Designing a minibinder against a GST C-terminal domain-containing protein

The site on this target, a GST C-terminal domain-containing protein from Alphaproteobacteria, posed a problem of mixed chemistry. Aliphatic and aromatic side chains, spread across several helices, lay beside both acidic and basic ones. A binder had to cover the nonpolar surface closely without leaving charges or hydrogen-bonding groups buried and unpaired.

Target sequence: MLPADARLRARARETSRFHDTRLEPLLRGCFAHVAPATRDLEIVSANLSLLEKRLGQLALMVAPSPLLFGDQLTITDCGFVPSFALMKTLSGVFDFDLKMPQKLADYESALTAHPSVAAHNTAYYAALEAWVASKFA

Starting sequence of the 66-residue binder: SEIMREWSEKVFEKIESLIEKHGIDDDEIDDLLREAKENTDEDQQPYVAALLFRALFRALVLIAQQ

The predicted pose of the binder on its target:
């Protein structure tokens, strides 16, 4: 469901832009470094540390209840689904303790439990796992 | 980036059509994922897959609002 009034639509656009421009590029910037032969851990650490800072900023922007705009999944939530999966997967690959504000950890839990997300999110994790495995072969 | 945006919209439209017609199953998602990977640099495959699943969730949201 999209936000019903102009204030909610503006917040939704702001949140989507923050995800797309401030968060997602940091995850994507790590992809070339998953393979041990091409890994630059200084770049990875810089990206994941900045991501941690940006998650702190996101936590100040949003008030999930339990999703970004209530009980219903909205378009604004959709980009966060794969991004949370990438955060978990890349943190594991690089043994990086990515600190997540509790508010966002609770949001992630509610998002992954949503029926539409739960029905398909496992397939994305499987695709990530297969891709990671291919980089270590 | 503009190529990926155009692709993402085409994928969204295809997913929306499938869901309206009969729903979407794991085999159809696997086929779309395989197509997405076909023309993608190996290091960009998680991004293209993320765009696919984002498009899938977007389609599910919009159809639920109908």
């Amino acid at each position: 469901m999209l936000p019903a009034d102009a204030r909610l639509r503006a917040r939704a656009r702001e949140t989507s832009r923050f995800h797309d421009t401030r968060l997602e590029p940091l995850l994507r910037g790590c992809f070339a470094h998953v393979a041990p032969a091409t890994r630059d851990l200084e770049i990875v650490s810089a990206n994941l540390s900045l991501l941690e800072k940006r998650l702190g900023q996101l936590a100040l922007m949003v008030a999930p209840s339990p999703l970004l705009f209530g009980d219903q999944l909205t378009i604004t939530d959709c980009g966060f689904v794969p991004s949370f999966a990438l955060m978990k997967t890349l943190s594991g690959v690089f043994d990086f303790d990515l600190k997540m504000p509790q508010k966002l950890a609770d949001y992630e839990s509610a998002l992954t439990a949503h029926p539409s997300v739960a029905a398909h999110n496992t397939a994305y994790y499987a695709a990530l796992e297969a891709w990671v495995a291919s980089k270590f072969a | 980036s503009e190529i990926m945006r155009e692709w993402s919209e085409k994928v969204f439209e295809k997913i929306e059509s499938l869901i309206e017609k009969h729903g979407i199953d794991d085999d159809e998602i696997d086929d779309l994922l395989r197509e997405a990977k076909e023309n993608t640099d190996e290091d960009q495959q998680p991004y293209v897959a993320a765009l696919l699943f984002r498009a899938l969730f977007r389609a599910l949201v919009l159809i639920a609002q109908q």

All structures and effects described here were computed from models of the interface, and none was measured.

The starting binder relied mainly on helix 3. Its P46 lay against target F31 and W131, F53 and F57 covered the region around target H120, and R54 formed a salt bridge with target D20. In the preceding loop, E42 and D43 paired with target K135. Each step was made on the template, the best design up to that point, and was compared with it.

Step 1. L62F was predicted to leave binding essentially unchanged. The leucine, near the end of helix 3, had touched target I75, whereas the phenylalanine found no consistent partner. That peripheral contact seemed to contribute little, and the starting design remained the template.

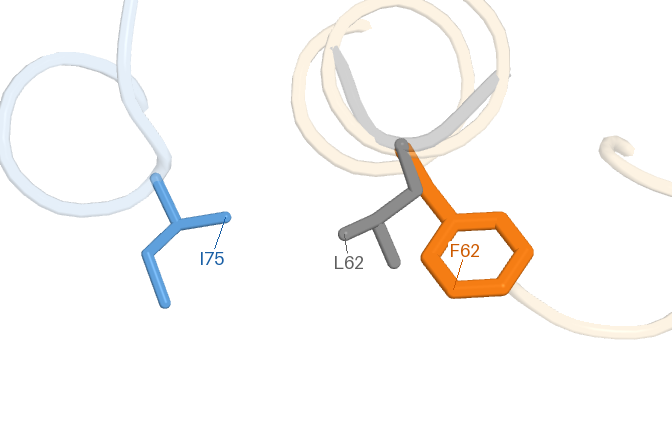
L62F beside target I75, with the old side chain in gray, the new one in orange and target residues in blue. In every panel, a dashed line is a polar contact in that particular model; only those that persist from model to model count as bonds in the text.

Step 2. F53W was predicted to destabilize the complex. The phenylalanine had rested on target H120, A123 and Y124, and the tryptophan gave up A123 while reaching V81, P82 and N121. The binder's N-terminal region gained contacts, but A49 and the backbone of P46 lost their hold on target Y124, and E42 lost its salt bridge. The bulky indole may have fitted only by shifting its neighbors. It was not kept.

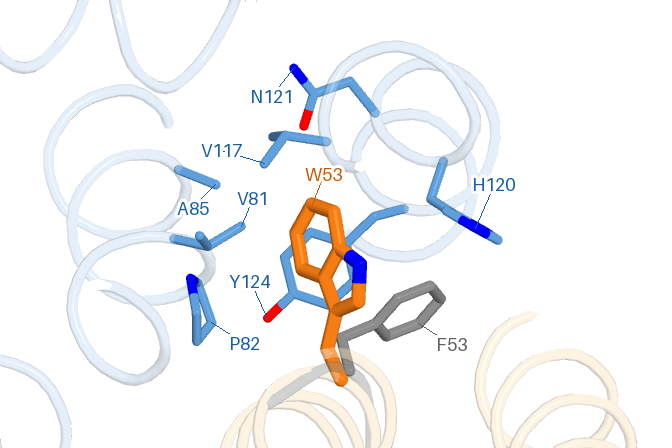
F53W among target V81, P82, H120, N121 and Y124.

Step 3. F53V, by contrast, was predicted to strengthen binding. The valine left target H120 and A123, kept Y124 and met V81 and P82. Binder S1, I3 and M4 settled on target W131, A130 and A127, respectively, although the E42 salt bridge and the contact of binder A50 with target Y124 disappeared. Tryptophan had made several of the same gains, so the difference may have been that valine reached this nonpolar patch with less crowding. This design became the template.

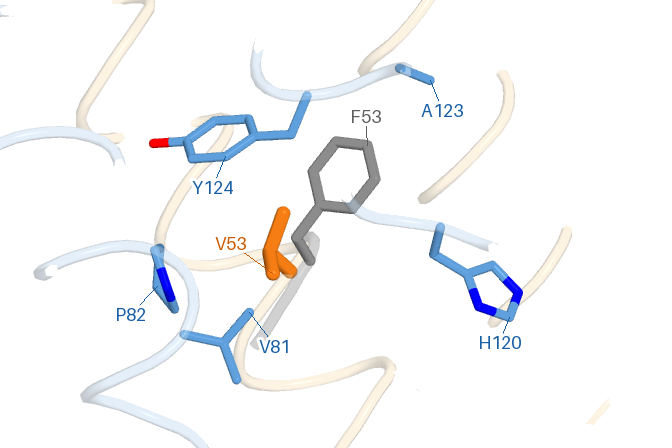
F53V with target V81, P82, H120, A123 and Y124.

Step 4. Together, A50S, V53Y and R54H were predicted to stabilize the complex further. S50 stayed against target P82. Y53 retained the valine's partners, added packing on target H120, and hydrogen-bonded to N121 and to the backbone of H120 and N121. H54 lay on target C78 and G79 but gave up the arginine's salt bridge to D20, an acid that now had binder E28 nearby. A ring with a satisfied hydroxyl plausibly suited this partly polar pocket, though the gain could not be assigned to any single mutation. All three were carried forward in the new template.

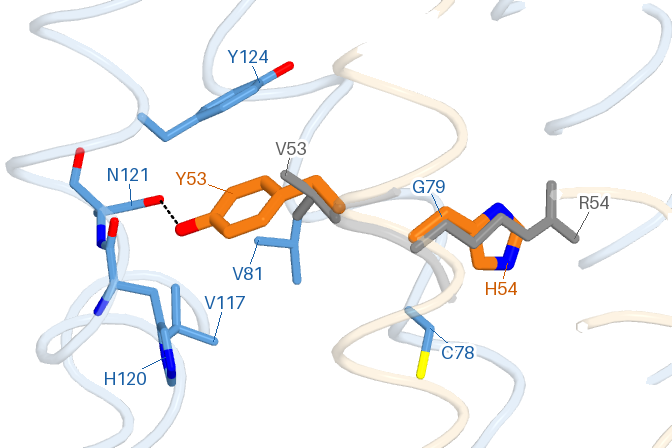
V53Y and R54H near target C78, G79, V81, H120, N121 and Y124.

Step 5. P46R was predicted to weaken binding severely and was discarded. The proline, near the start of helix 3, had nestled against target F31 and W131. The variant could not be placed on the target with confidence, so its contacts were unknown. A long, charged side chain was probably a poor substitute for a compact ring in this aromatic niche.

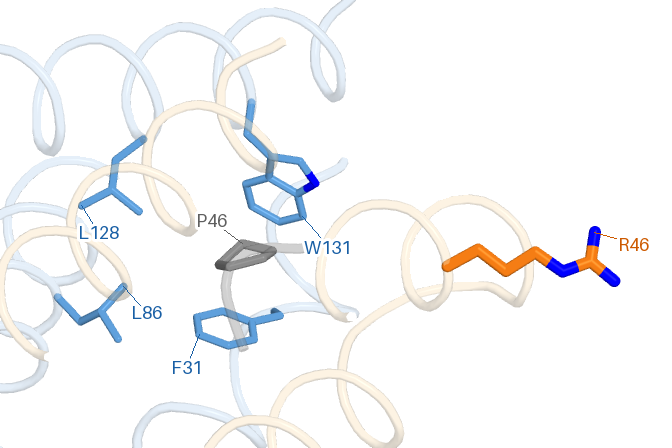
P46R, overlaid on the earlier design's pose, with target F31, L86, L128 and W131.

Step 6. The combination of M4A, W7Y and D43N was predicted to destabilize the complex. In helix 1, M4 had covered target A127, L128 and W131, and W7 had covered A123, Y124 and A127. Neither smaller replacement held a stable contact, and binder S1 and I3 also came away. N43 touched target A32 and exchanged the salt bridge to K135 for a hydrogen bond. Lost nonpolar cover, lost charge pairing or both could have been responsible. The template stood.

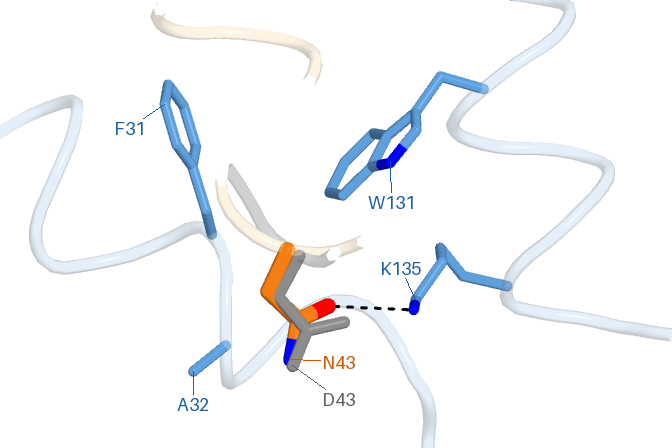
D43N beside target F31, A32, W131 and K135.

Step 7. L60I made no appreciable difference to predicted binding. The leucine had only grazed target H120, and the isoleucine grazed both H120 and S116. With so little surface involved, the branching of the side chain apparently mattered little, and leucine stayed.

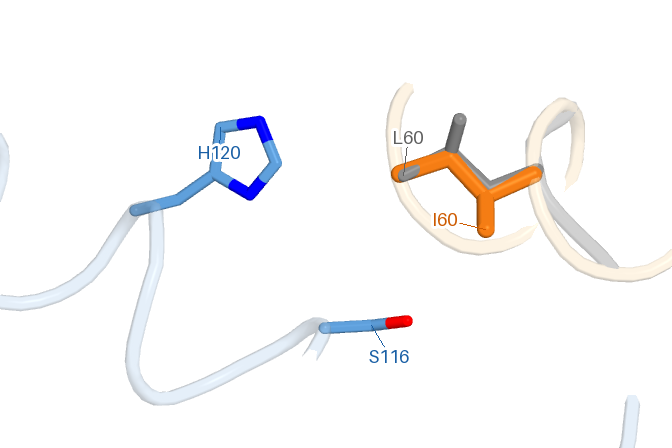
L60I near target S116 and H120.

Step 8. P46M was predicted to destabilize the complex markedly. The methionine kept target F31 and W131 and added Y124 and L128, yet binder S1, I3 and M4 lost contacts with the same target helix. Since a nonpolar replacement had also fared badly, charge alone could not explain the sensitivity of position 46. Proline's small size, or its restraint of the backbone, probably mattered, and it was retained.

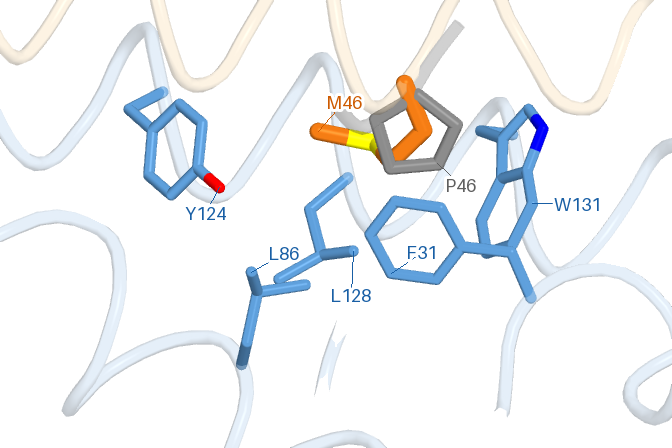
P46M among target F31, L86, Y124, L128 and W131.

Step 9. Weaker binding was predicted for D43S, Y47R and S50N in combination. S43 only brushed target K135, with no salt bridge. Y47 had lain across target E24, R28 and F31, whereas R47 kept only R28, bringing positive charges together. N50 added target L86 to its contact with P82. The poorer electrostatics at positions 43 and 47 offered a likely explanation, though neither mutation was tested alone. None was adopted.

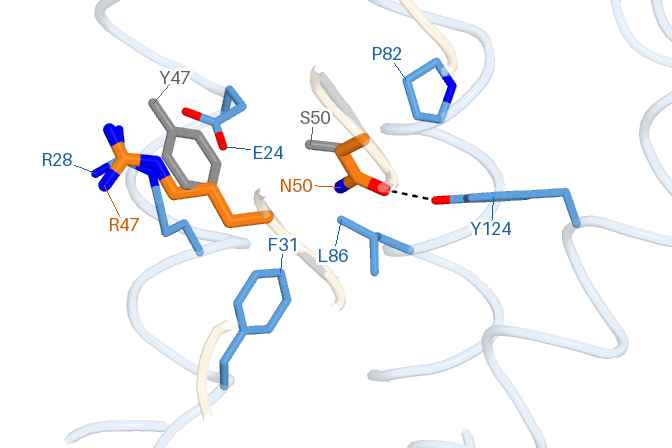
Y47R and S50N with target E24, R28, F31, P82 and L86.

Step 10. I3D was predicted to be neutral for binding. The aspartate touched target A130 just as the isoleucine had, which suggested that this edge position did not need to be hydrophobic. The template kept isoleucine.

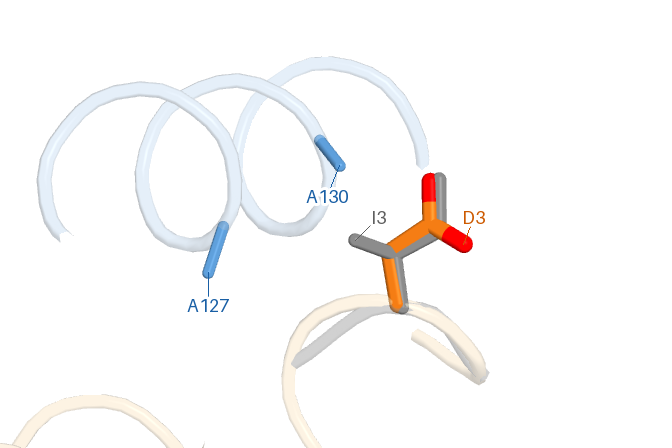
I3D beside target A127 and A130.

Step 11. With S1D, the predicted stability of the complex stayed about level. The serine had touched target W131, and the aspartate extended to A130 and S134 as well, while binder Q45 gained a hydrogen bond to target W131. Contacts at a presumably mobile chain end may have been worth little, and the mutation was not kept.

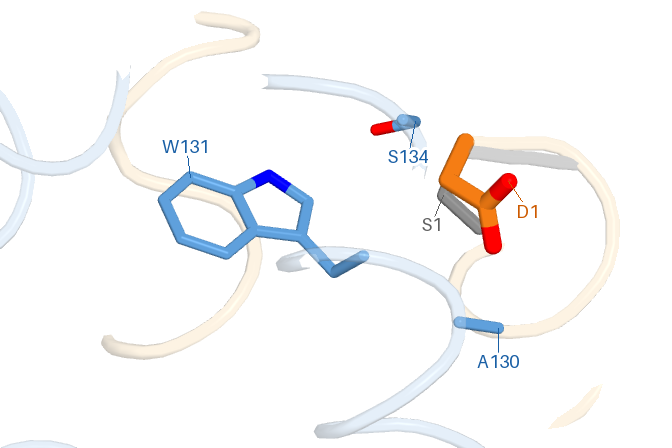
S1D next to target A130, W131 and S134.

Step 12. Q44E likewise had little effect on predicted binding. The loop glutamine had skimmed target R28 and F31, and the glutamate formed a salt bridge with R28. Exposed ion pairs often barely repay the cost of displacing water, which may have applied here. The template was unchanged.

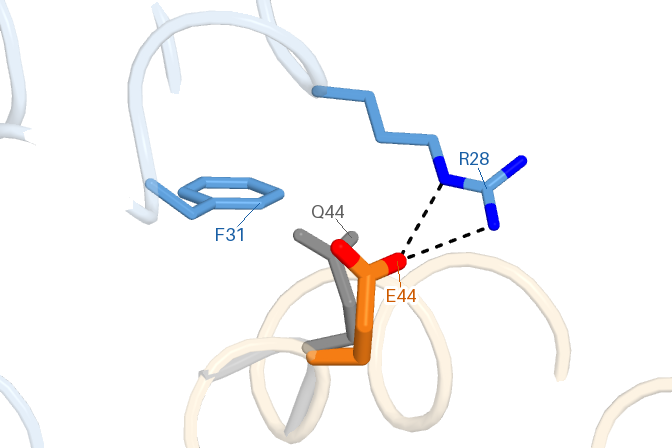
Q44E near target R28 and F31.

Step 13. Q44I, H54R and F57I were together predicted neither to strengthen nor to weaken binding. I44 hardly reached target F31, and R54 restored the salt bridge to target D20. I57 kept target C78, V81 and V117, and gained L73 in place of S116 and H120. Binder Y53 moved a backbone-directed hydrogen bond from target H120 to V117. Gains and losses may have cancelled, but an aliphatic residue at position 57 was tolerated in this setting. The set was not carried forward.

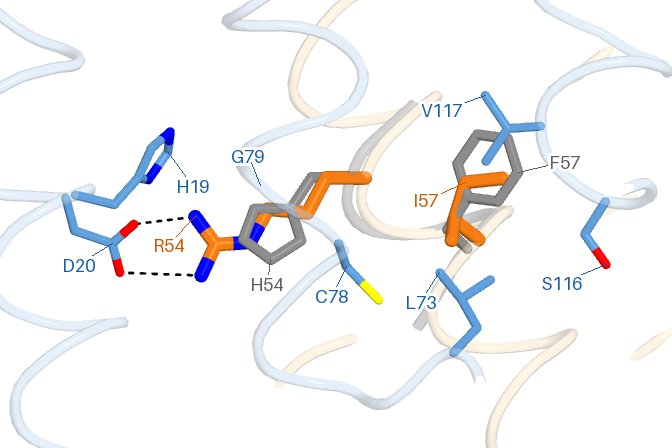
F57I and H54R with target D20, L73, C78, G79, S116 and V117.

Step 14. D43Q, V61Q and L62V were predicted to destabilize the complex drastically. In the template, D43 had paired with target K135, V61 had covered target L73, T74 and I75, and L62 had touched I75. No reliable bound arrangement emerged for the variant, which was dropped. Removing a salt bridge at one end of helix 3 while placing a polar group on a largely nonpolar patch at the other may have loosened both ends.

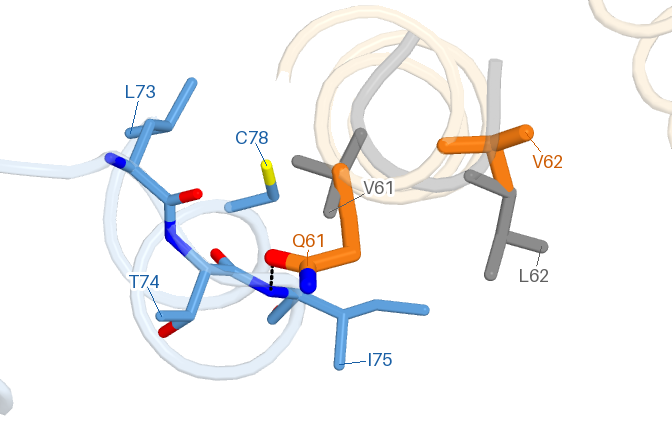
V61Q and L62V near target L73, T74, I75 and C78.

Step 15. R58V was predicted to weaken binding greatly. The arginine had rested on target I75, and the valine touched both I75 and C78, so local contacts did not explain the loss. Farther away, binder S1, I3 and M4 lost contacts with the target. Valine is a poorer helix former than arginine and might have disturbed how the binder sat. Arginine was retained.

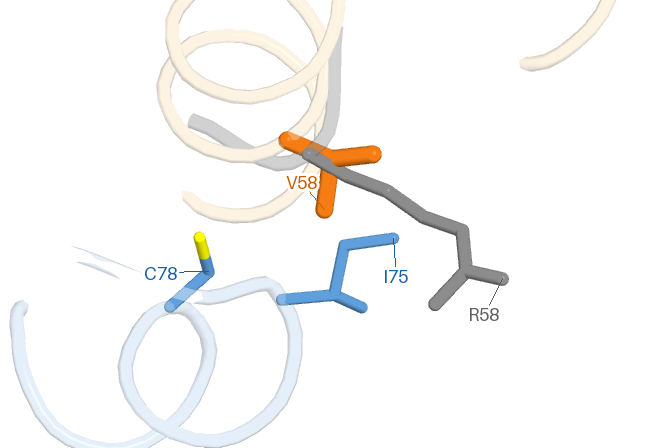
R58V beside target I75 and C78.

Step 16. A large loss of predicted stability followed Q45E. Both side chains lay against target W131, though in the variant binder S1 lost target W131 and binder F57 lost target S116. These small shifts hardly accounted for the effect. The shape was nearly identical, so the new charge, beside an aromatic ring and the binder's acidic loop, was the likely cause. Glutamine stayed.

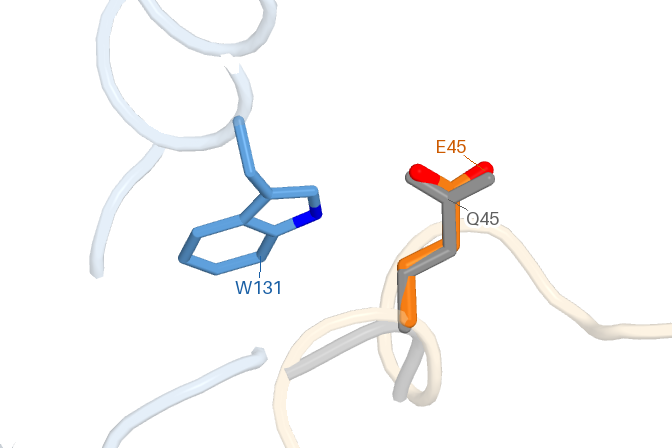
Q45E against target W131.

Step 17. Y53Q, H54R and F57Y were jointly predicted to weaken binding. Q53 still touched target P82 and Y124 but lost V81, H120 and all of the tyrosine's hydrogen bonds. R54 paired with target D20, and Y57 kept most of the phenylalanine's partners. H54R had been tolerated in step 13, so suspicion fell on the loss of the ring at position 53 or on the new hydroxyl in the nonpolar surroundings of position 57. The template was retained.

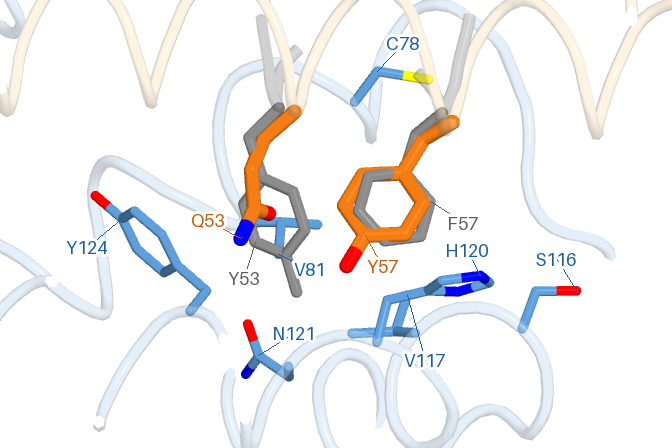
F57Y and Y53Q among target C78, V81, V117, H120, N121 and Y124.

Step 18. E42Y was predicted to leave the complex about as stable as before. The backbone hydrogen bond to target W131 persisted, and the tyrosine added packing on W131 and K135 and a hydrogen bond to S134. As at binder positions 1 and 44, extra contacts at the rim brought no evident benefit, and the mutation was not adopted.

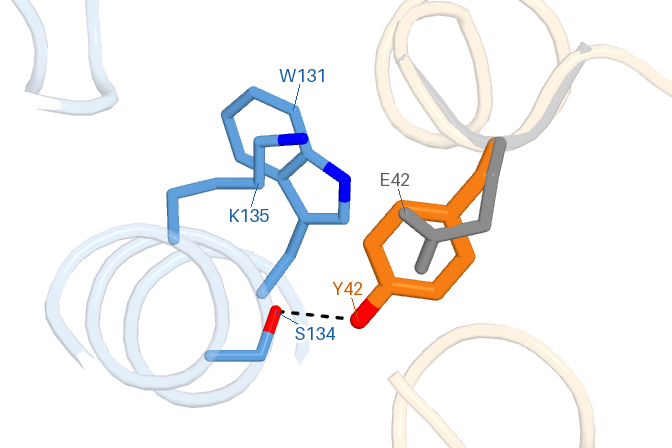
E42Y with target W131, S134 and K135.

The best design was therefore the template from step 4, which differed from the start by A50S, F53Y and R54H. It had a confidently modelled interface and was predicted to bind far more strongly than the starting design.

Final sequence: SEIMREWSEKVFEKIESLIEKHGIDDDEIDDLLREAKENTDEDQQPYVASLLYHALFRALVLIAQQ

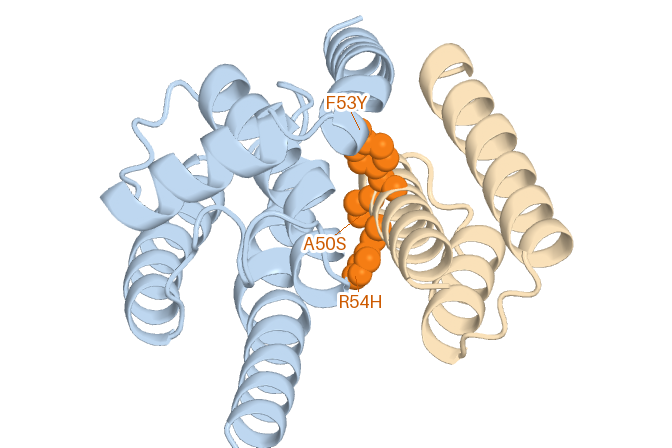
The final complex, with the target in pale blue, the binder in pale orange and the side chains that differ from the start as orange spheres.

Overall, the predictions favored an interface carried by binder helix 3. At its start, they favored proline at position 46 against target F31 and W131, with uncharged glutamine at 45. At its center, position 53 did best as a tyrosine that packed on target V81, P82 and Y124 and hydrogen-bonded around N121, accompanied by S50 and H54. Valine also served at 53, but tryptophan did not. Farther along, arginine was strongly preferred to valine at 58.

Evidence from combined mutations, which was less direct, favored nonpolar side chains at binder positions 57 and 61, an acid at 43 facing target K135, tyrosine at 47 over target R28, and the large M4 and W7 against the target helix bearing A127. The salt bridge to target D20 appeared dispensable, and binder positions 1, 3, 42, 44, 60 and 62 tolerated the single mutations tried without gain. The predictions argued chiefly against long side chains at 46, negative charge at 45 and valine at 58, and more tentatively against positive charge at 47.